# Fitting an antibody to a phytoplasma DNA-binding protein

A tyrosine on a short helix marks this site on the single-stranded DNA-binding protein of onion yellows phytoplasma. A methionine and a phenylalanine precede it, and a strand runs nearby, so an antibody has both oily side chains and polar backbone to work with.

Target sequence: MLNKVQLIGNITHDLEQQYINTNEGKIPKVNFQLAVNNKDTTQFIPCVVFRNQADNMFMYLHKGSKVYVEGTLSIEKYINNESENKTSTKVIVQRVIFLDNKNQ

Starting antibody Fv: VH: QVQLVQSGAEVKKPGASVKVSCKAFGYTFTGSVFHWVRQAPGQGLEWVGWINPNRGIFNYAQKFQGRVTMTRDTSISTAYMELSRLRSDDTAVYYCARTEFPGELKIMFDYWGQGTMVTVSS VL: DIQMTQSPSSVSASVGDRVTIACRASQSLDSSANWYQQRPGKAPQLLIYATSNLESGVPSRFSGSGSGTDFTLTINSLQPEDFATYYCQQLILMKSTFGGGTKLEIK

A model of the two together, with the target as the first chain:
């Protein structure tokens, strides 16, 4: 019913552009990690963004960019190369807002 | 006051190269992406490519691949476009434009340089 | 590459008229279109971004709309300063494409 994640944090590494091939052509994709701070701790949240937002993030944002991220939590199960059952948790980004100003 | 000021007009022979500069004033140079757009006399706007001055990453229109190089010098807040192996149909006004994205990463060219006339003639 | 087909290529109109300019993208996309005004001898100026958002300082007689592949610029009650050339634009897959332009002339 409801699956919503809202985060504010800093991009941890410069972005790399990827593509997924589909029946309808190439779809842009960017995986990134968001550093979300509280008082004494930082959580590193894996995120993925698709389509024009992925391209726009790659074009304009960089390591250290502060963003608001809104999306859905995705948990996928898979079997790794060592035949172990693993889970992959990430935020599938629906909306990104760039929060930096001239001070960066 | 945001302003983009371009280098002066140039006259070149076929086969030469031209390097046009675009100096930014009134904002943090590395906080925007620069696009280059040209306009041949009496013709429409033709996009050449972009450079992000923070990372030095770029993308060029297919038509210009192998002939255009976009660079920048952050110490003087200046972006550059160099076009090589010039031919007469490269005669145009070359504009730089910046992109500002308020919040949601919407792409538009909100400030433009005054343009640089490049004339290629034998 | 994406192609933008802009029509008409020119239009003749009188002060006070309503003019609509169309722009069609060659692919159906979730992106928006921007509109620029260019007066003779001047650099283009942004009018509308993200399909329908009016740039600061642009008169309210300008409006934009559209979705999918079809976008329009409408100018209500033309003023003498509106006689210029208008361009639509999209940025898709990190590449920008302009329409061919529409020259708006005094009748």
């Amino acid at each position: 019913m409801l699956n919503k994640v809202q985060l504010i944090g800093n991009i941890t590494h410069d972005l790399e552009q990827q593509y997924i091939n589909t029946n309808e052509g190439k779809i842009p994709k960017v995986n990134f990690q968001l550093a979300v701070n509280n008082k004494d701790t930082t959580q590193f949240i894996p995120c993925v963004v698709f389509r024009n937002q992925a391209d726009n993030m790659f074009m304009y944002l960089h390591k250290g960019s502060k963003v608001y991220v809104e999306g859905t939590l995705s948990i996928e199960k898979y079997i790794n190369n060592e035949s172990e059952n693993k889970t992959s948790t990430k935020v599938i980004v629906q909306r990104v807002i760039f929060l930096d100003n001239k001070n960066q | 006051q945001v302003q983009l000021v371009q280098s002066g007009a140039e006259v070149k022979k076929p086969g030469a190269s031209v390097k046009v500069s675009c100096k930014a004033f009134g904002y943090t140079f590395t906080g925007s992406v620069f696009h280059w757009v040209r306009q041949a006399p009496g013709q429409g706007l033709e996009w050449v490519g972009w450079i992000n001055p923070n990372r030095g990453i770029f993308n060029y229109a297919q038509k210009f691949q192998g002939r255009v190089t976009m660079t920048r010098d952050t110490s003087i807040s200046t972006a550059y476009m160099e076009l090589s192996r010039l031919r007469s149909d490269d005669t145009a006004v070359y504009y730089c434009a910046r992109t500002e994205f308020p919040g949601e990463l919407k792409i538009m060219f909100d400030y433009w340089g005054q343009g640089t006339m490049v004339t290629v003639s034998s | 590459d994406i192609q933008m087909t802009q029509s008409p290529s020119s239009v003749s109109a009188s002060v006070g008229d309503r003019v609509t300019i169309a722009c069609r993208a060659s692919q159906s996309l979730d992106s928006s279109a921007n509109w620029y005004q260019q007066r003779p001898g001047k650099a283009p100026q942004l009018l509308i971004y993200a399909t329908s958002n009016l740039e600061s300082g642009v008169p309210s007689r300008f409006s934009g709309s559209g979705s999918g592949t079809d976008f329009t610029l409408t100018i209500n009650s033309l003023q003498p300063e509106d006689f210029a050339t208008y361009y639509c634009q999209q940025l898709i897959l990190m590449k920008s494409t302009f329409g061919g332009g529409t020259k708006l002339e005094i009748k």

Numbering runs sequentially along each chain. The tyrosine is target Tyr60, which initially lies against heavy Val33, Thr99, Phe101 and Ile107. Every structure and binding verdict here is computed, not measured. A script picks the swaps, and each mutant is compared with the parent sequence, meaning the best design so far.

## Heavy Ile57Leu + Phe101Ile

Heavy Ile57Leu + Phe101Ile leaves predicted binding about the same, so the parent sequence stays. Leu57 in CDR-H2 still rests on target Phe58, and Ile101 in CDR-H3 still meets target Tyr60 and Phe98. That packing apparently does not require an aromatic ring.

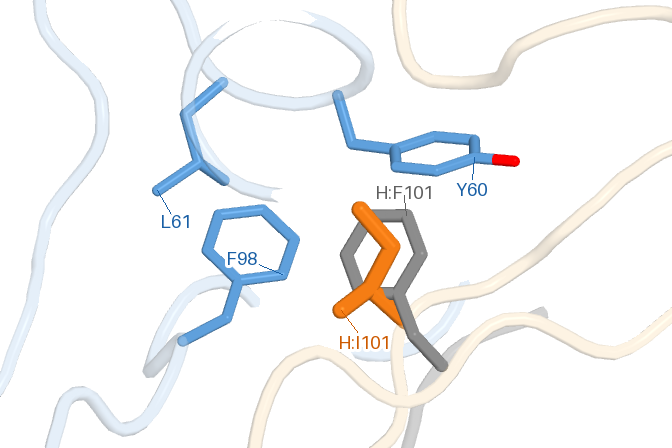
Heavy Phe101Ile, with the old side chain gray, the new one orange, and target Tyr60, Leu61 and Phe98 blue. These views use one predicted model apiece and draw its polar contacts as dashes; only those that persist from model to model count as bonds in the text.

## Heavy Gly103Ser

Heavy Gly103Ser is predicted to impair binding and is dropped. This CDR-H3 position keeps its backbone-to-backbone hydrogen bond with target Phe98, and serine adds a bond to target Lys102. Heavy Val33 loses target Met59, but the contacts do not clearly explain the decline.

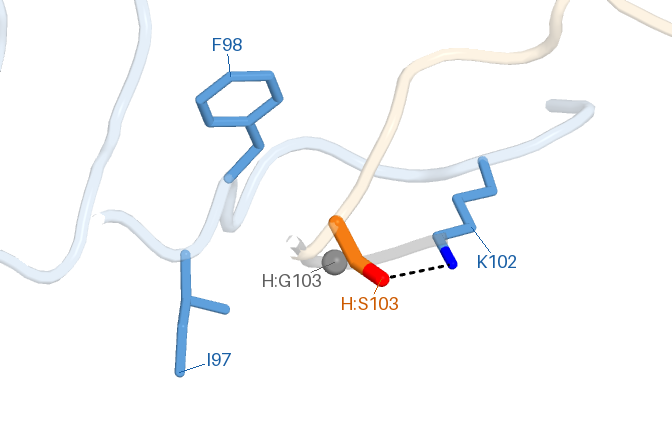
Heavy Gly103Ser beside target Ile97, Phe98 and Lys102.

## Heavy Glu104Leu

The calculation strongly disfavors heavy Glu104Leu. In the parent sequence, this CDR-H3 glutamate forms a salt bridge with target Arg95 and leans on Ile97. Leucine cannot pair with the arginine's charge, which may be why the model finds no reliable placement for the mutant.

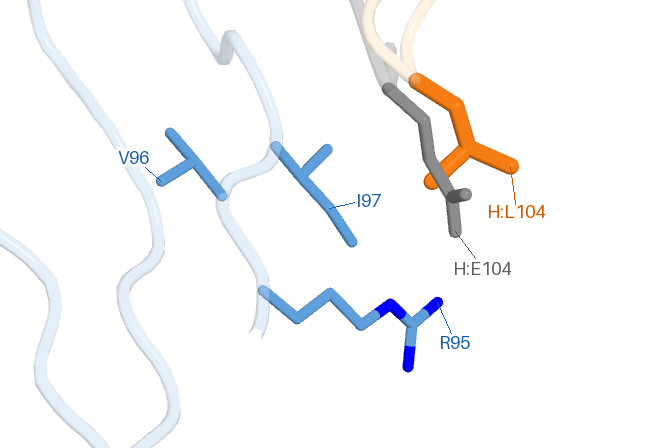
Heavy Glu104Leu with target Arg95, Val96 and Ile97.

## Heavy Leu105Val

With heavy Leu105Val, the antibody is about as likely to bind, by the model, and the swap is not kept. Leucine reaches from CDR-H3 to target Asn56, Met57, Leu61, Val96 and Phe98. The shorter valine retains Asn56 and Phe98 and picks up Tyr60, perhaps offsetting its lost reach.

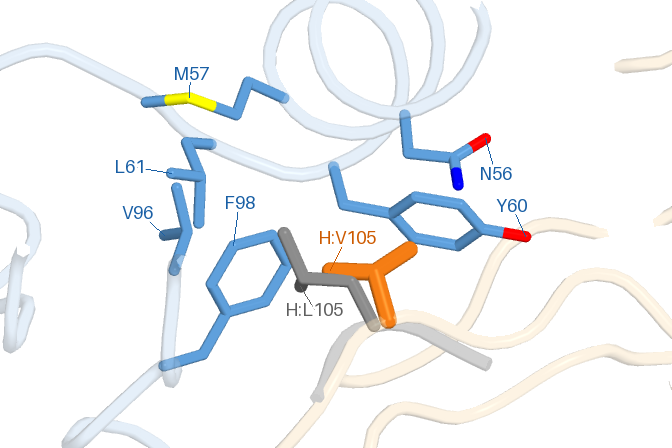
Heavy Leu105Val among target Asn56, Met57, Tyr60, Leu61, Val96 and Phe98.

## Light Ile92Gln + Leu93Pro

Light Ile92Gln + Leu93Pro makes little difference to predicted binding and is set aside. In CDR-L3, position 92 only grazes target Asn52 either way. Proline at 93 trades leucine's contact with target Pro28 for Asn52, Asp55 and Asn56, seemingly an even exchange.

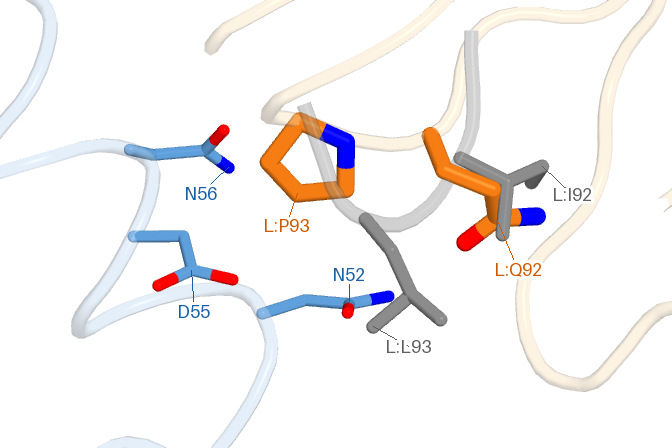
Light Ile92Gln + Leu93Pro near target Asn52, Asp55 and Asn56, with the old binder overlaid on the new pose.

## Heavy Arg55Leu + Gly103Ile

Heavy Arg55Leu + Gly103Ile is a far poorer predicted binder, with no trustworthy pose. Arg55 in CDR-H2 ordinarily touches target Asp14 and His62 and hydrogen-bonds to the Leu15 backbone. Leucine lacks that polar reach, while isoleucine could crowd the backbone pairing with target Phe98. Either swap could be responsible.

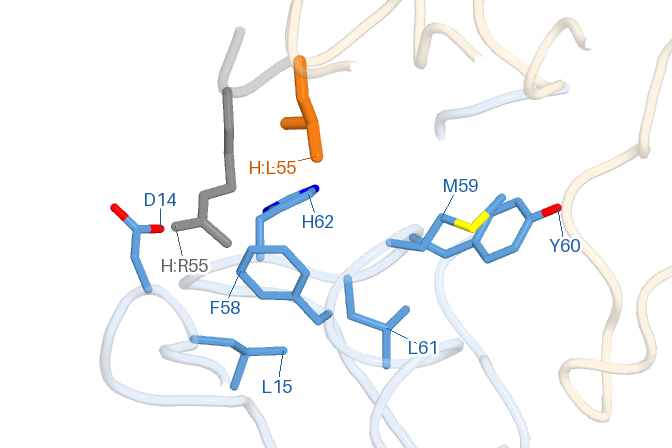
Heavy Arg55Leu with target residues including Asp14, Leu15 and His62.

## Heavy Asn54Arg + Phe101Ile

Heavy Asn54Arg + Phe101Ile is predicted to improve binding and becomes the parent sequence. Where asparagine in CDR-H2 simply touches target His62, the longer arginine also hydrogen-bonds to it. Ile101 preserves the packing against target Tyr60 and Phe98. The new bond is a plausible contributor, though this mutant does not separate the swaps.

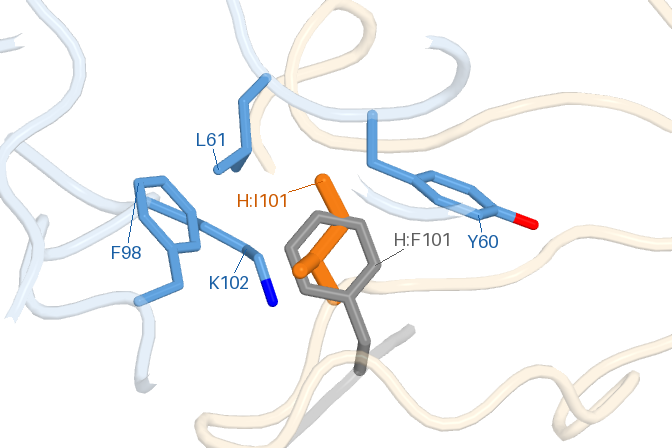
Heavy Phe101Ile beside target Tyr60, Leu61, Phe98 and Lys102.

## Light Asp30Gly

The calculation is indifferent to light Asp30Gly, so aspartate stays. It sits in CDR-L1, just brushing target Arg51 and Asn52, and glycine makes no consistent contact. There seems to be little to lose at this edge.

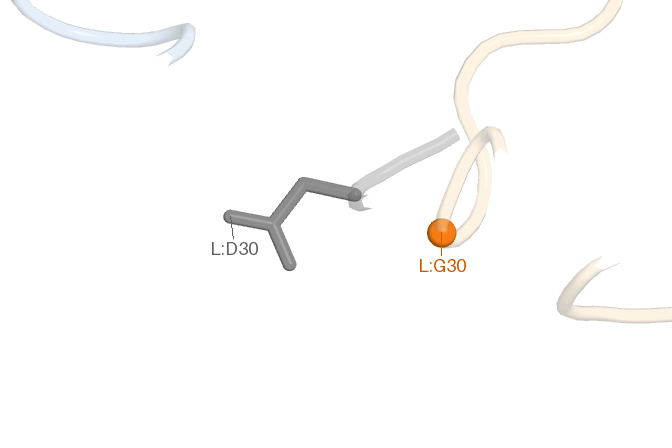
Light Asp30Gly, with the old binder overlaid on the new pose and no target residue near enough to draw.

## Heavy Ile57Leu

On its own, heavy Ile57Leu gives an equivalent predicted binder and is not adopted. Both isomers lie against target Phe58, suggesting that this hydrophobic contact is insensitive to where the side chain branches.

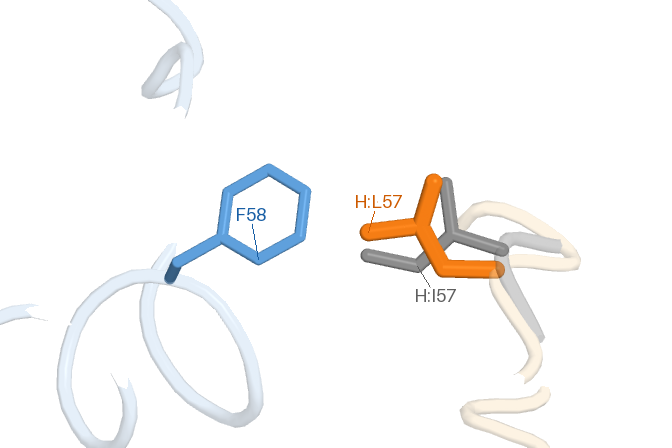
Heavy Ile57Leu next to target Phe58.

## Light Ser31Leu + Met94Glu

Predicted binding holds about level with light Ser31Leu + Met94Glu, and neither swap is kept. Leu31 in CDR-L1 skims target Asn52, where serine has no regular partner. Met94 in CDR-L3 contacts target Gln17, Asp55, Phe58 and Met59. Glutamate keeps Phe58 and bonds through its backbone to Asp55, but also brings negative charge close to that aspartate. A new salt bridge between heavy Arg55 and target Asp14 may help compensate.

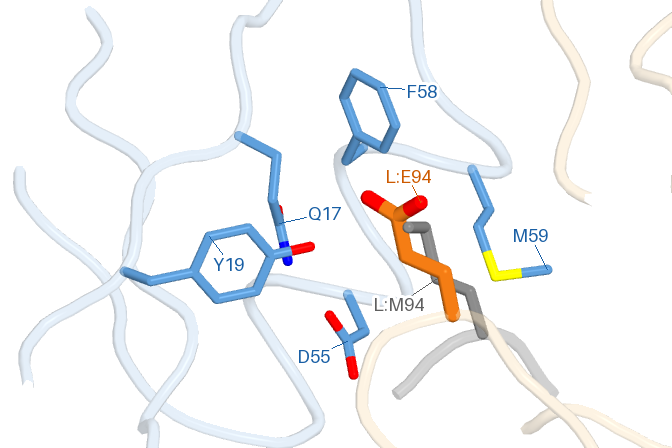
Light Met94Glu among target Gln17, Tyr19, Asp55, Phe58 and Met59.

## Heavy Asn52Trp + light Asp30Tyr

Heavy Asn52Trp + light Asp30Tyr is much less likely to bind, by the model, which cannot settle on a complex. Heavy Asn52 in CDR-H2 normally hydrogen-bonds to the backbone of target Met59, and tryptophan may be too bulky there. The tyrosine, added near target Arg51 and Asn52, could also contribute.

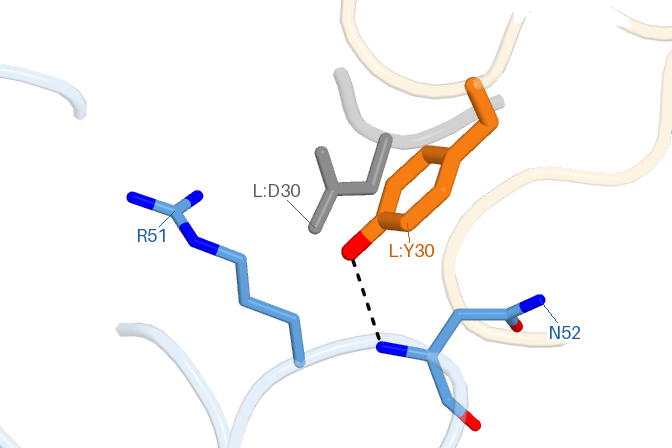
Light Asp30Tyr near target Arg51 and Asn52.

## Heavy Arg55Val + Leu105Tyr

Heavy Arg55Val + Leu105Tyr is predicted to impair binding severely and yields no dependable structure. Valine removes the arginine that reaches target Asp14 and Leu15. Tyrosine puts a large ring where leucine fits against target Met57, Leu61 and Val96. Lost bonding and crowding are both possible causes.

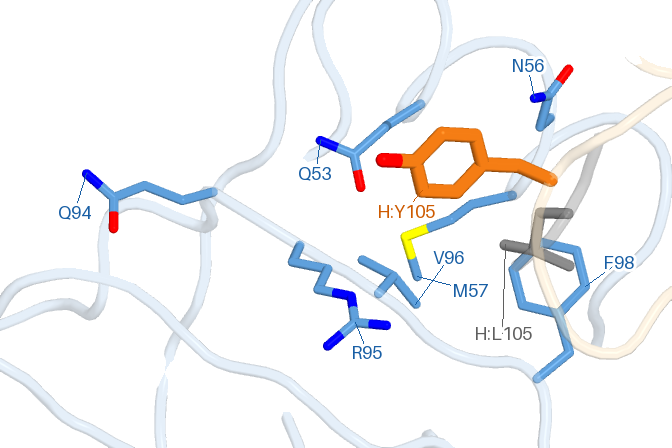
Heavy Leu105Tyr with target residues including Asn56, Met57, Val96 and Phe98.

## Heavy Asn52Val + Thr99Trp

Heavy Asn52Val + Thr99Trp is heavily disfavored by the calculation, and its placement is uncertain. Valine's side chain cannot reproduce asparagine's hydrogen bond to the target Met59 backbone. In CDR-H3, tryptophan may overfill the space that threonine occupies against target Tyr60.

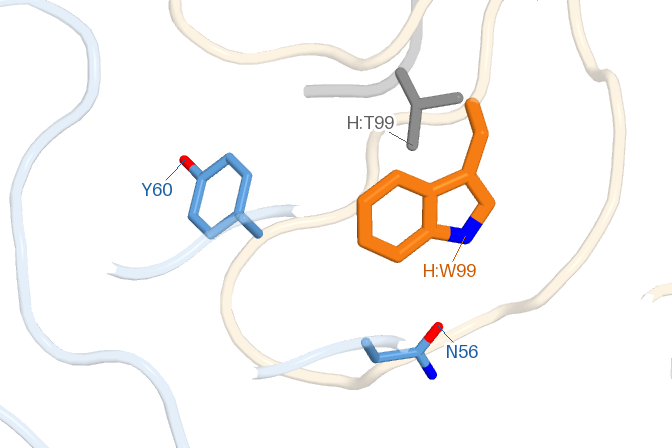
Heavy Thr99Trp beside target Asn56 and Tyr60.

## Heavy Pro102Ser

Heavy Pro102Ser makes a better predicted binder and joins the parent sequence. Either residue only glances off target Phe98, but the CDR-H3 neighbors adjust. Heavy Leu105 gains target Tyr60 and Phe98 while losing Val96, and heavy Ile107 gains target Met59. Removing proline's rigid ring may let the loop settle more comfortably.

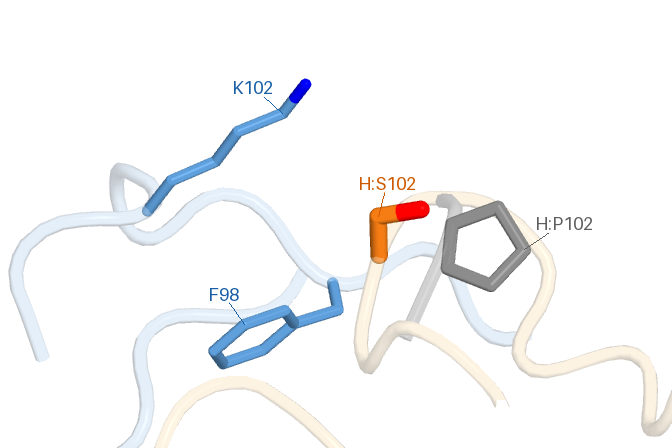
Heavy Pro102Ser near target Phe98 and Lys102.

## Heavy Gly103Ser + Ile107Leu

By the model, heavy Gly103Ser + Ile107Leu is far less likely to bind. Serine adds a hydrogen bond to the target Phe98 backbone, while Leu107 keeps target Asn56 and Tyr60 but loses Met59. Heavy Ile101 also lets go of target Phe98, and heavy Leu105 loses target Met57 and its bond to Asn56. Looser packing along CDR-H3 may outweigh the added bond.

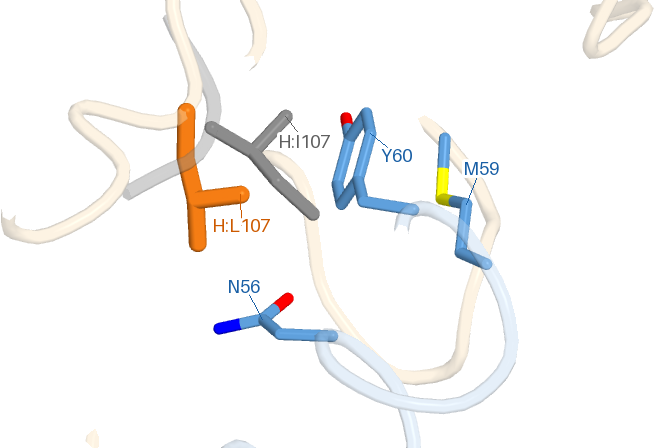
Heavy Ile107Leu with target Asn56, Met59 and Tyr60.

## Heavy Arg55Tyr + Gly103Ser

The calculation sharply disfavors heavy Arg55Tyr + Gly103Ser and offers no convincing pose. Tyrosine removes the positive charge beside target Asp14 and His62, and serine may restrict the backbone that pairs with target Phe98. Their effects cannot be separated here.

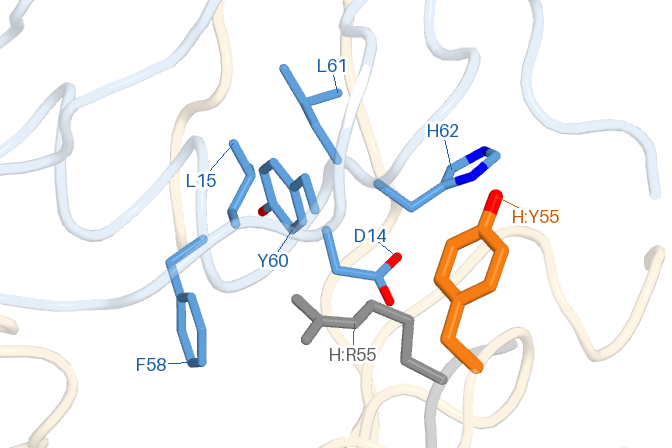
Heavy Arg55Tyr with target residues including Asp14, Leu15 and His62.

## Heavy Arg54Tyr

Heavy Arg54Tyr is probably a poorer predicted binder, so arginine stays. Tyrosine still rests against target His62 but gives up the hydrogen bond, and heavy Arg55 loses that histidine too. This hints that a flexible donor suits the position better than a ring.

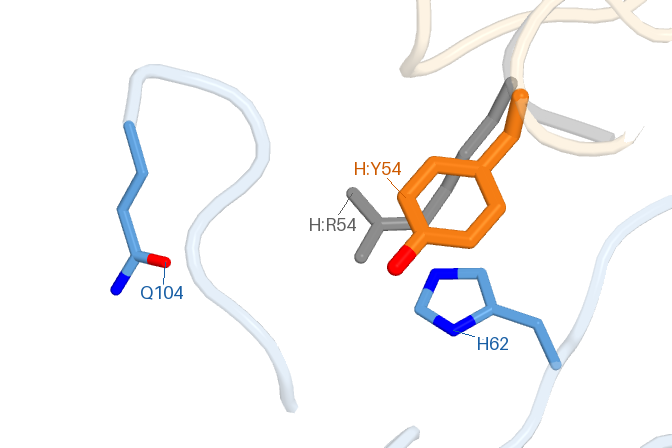
Heavy Arg54Tyr beside target His62 and Gln104.

## Heavy Val33Ile + light Met94Ser

Heavy Val33Ile + light Met94Ser is predicted to impair binding and is discarded. Isoleucine in CDR-H1 adds target Met59 to valine's contact with Tyr60. Serine hydrogen-bonds to target Gln17 and Asp55 but abandons methionine's packing against Phe58 and Met59. The lost hydrophobic cover may matter, although neither swap is tested alone.

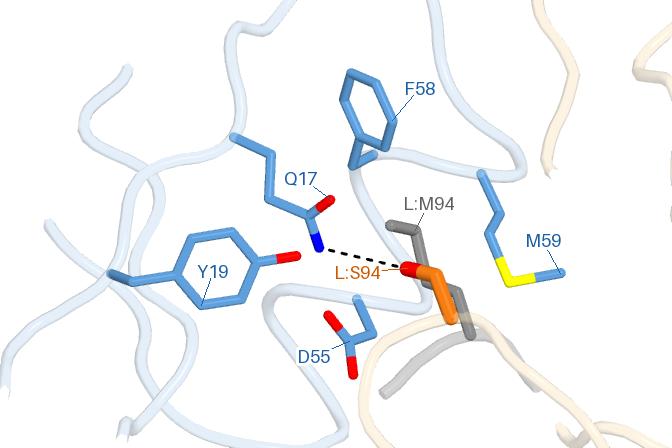
Light Met94Ser among target Gln17, Tyr19, Asp55, Phe58 and Met59.

## Heavy Val33Pro + Gly103Ser

Heavy Val33Pro + Gly103Ser is favored by the calculation and becomes the parent sequence. Proline reaches target Met59 as well as Tyr60, and Ser103 maintains the backbone pairing with target Phe98.

The pose also shifts. Heavy Arg54 leaves target His62 to bond with the Leu61 backbone, while heavy Arg55 leaves target Asp14 and bonds with the Phe58 backbone. Since Gly103Ser alone is disfavored in the starting design, its effect may depend on its surroundings. The gain belongs to the pair.

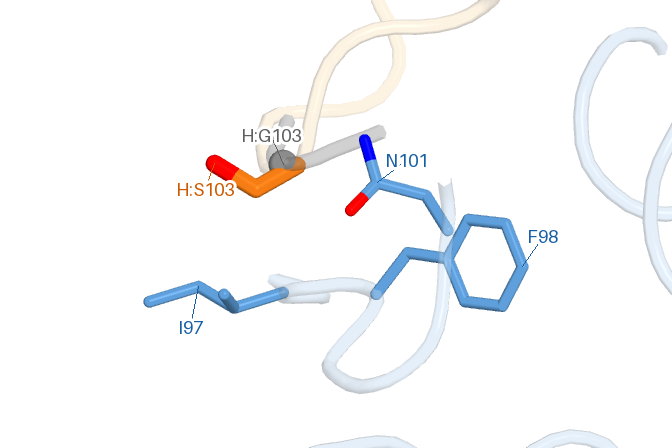
Heavy Gly103Ser near target Ile97, Phe98 and Asn101.

## The swaps carried forward

The best design carries heavy Val33Pro + Asn54Arg + Phe101Ile + Pro102Ser + Gly103Ser, with the light chain unchanged. It is a far better predicted binder than the start, and its interface is modelled with confidence.

Final sequence: VH: QVQLVQSGAEVKKPGASVKVSCKAFGYTFTGSPFHWVRQAPGQGLEWVGWINPRRGIFNYAQKFQGRVTMTRDTSISTAYMELSRLRSDDTAVYYCARTEISSELKIMFDYWGQGTMVTVSS VL: DIQMTQSPSSVSASVGDRVTIACRASQSLDSSANWYQQRPGKAPQLLIYATSNLESGVPSRFSGSGSGTDFTLTINSLQPEDFATYYCQQLILMKSTFGGGTKLEIK

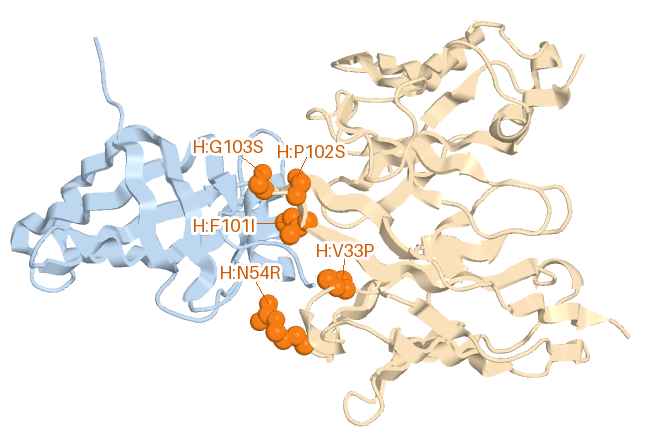
The whole final complex, with the target pale blue, the binder pale orange, and side chains that differ from the start as orange spheres.

## What this target wants

The predictions favor compact, mostly hydrophobic cover over the target's helix. Heavy Pro33, Thr99, Ile101 and Ile107 surround target Tyr60, with the threonine also hydrogen-bonding to it. Heavy Pro33, heavy Trp50 and light Met94 cover target Met59, and either isoleucine or leucine at heavy 57 serves for target Phe58.

Around that patch, they favor hydrogen bonds to the target's backbone. Heavy Asn52 supplies a small polar side chain, heavy Arg54 and Arg55 supply long donors, and the main chain of heavy 103 pairs with target Phe98. Nearby, serine is preferred to proline at heavy 102, and heavy 105 accepts leucine or valine. Glutamate is strongly preferred to leucine at heavy 104 in the starting pose, although its salt bridge is not among the final contacts.

The predictions argue against replacing heavy Asn52 or Arg55 with hydrophobic or aromatic residues, and against adding much bulk at heavy 99, 103 or 105. Leucine at heavy 107 and serine at light 94 also deserve caution. All of these warnings come from paired swaps, so the individual culprits remain uncertain. Extra hydrogen bonds alone do not guarantee better predicted binding, and each swap is best judged by how the whole interface settles around it.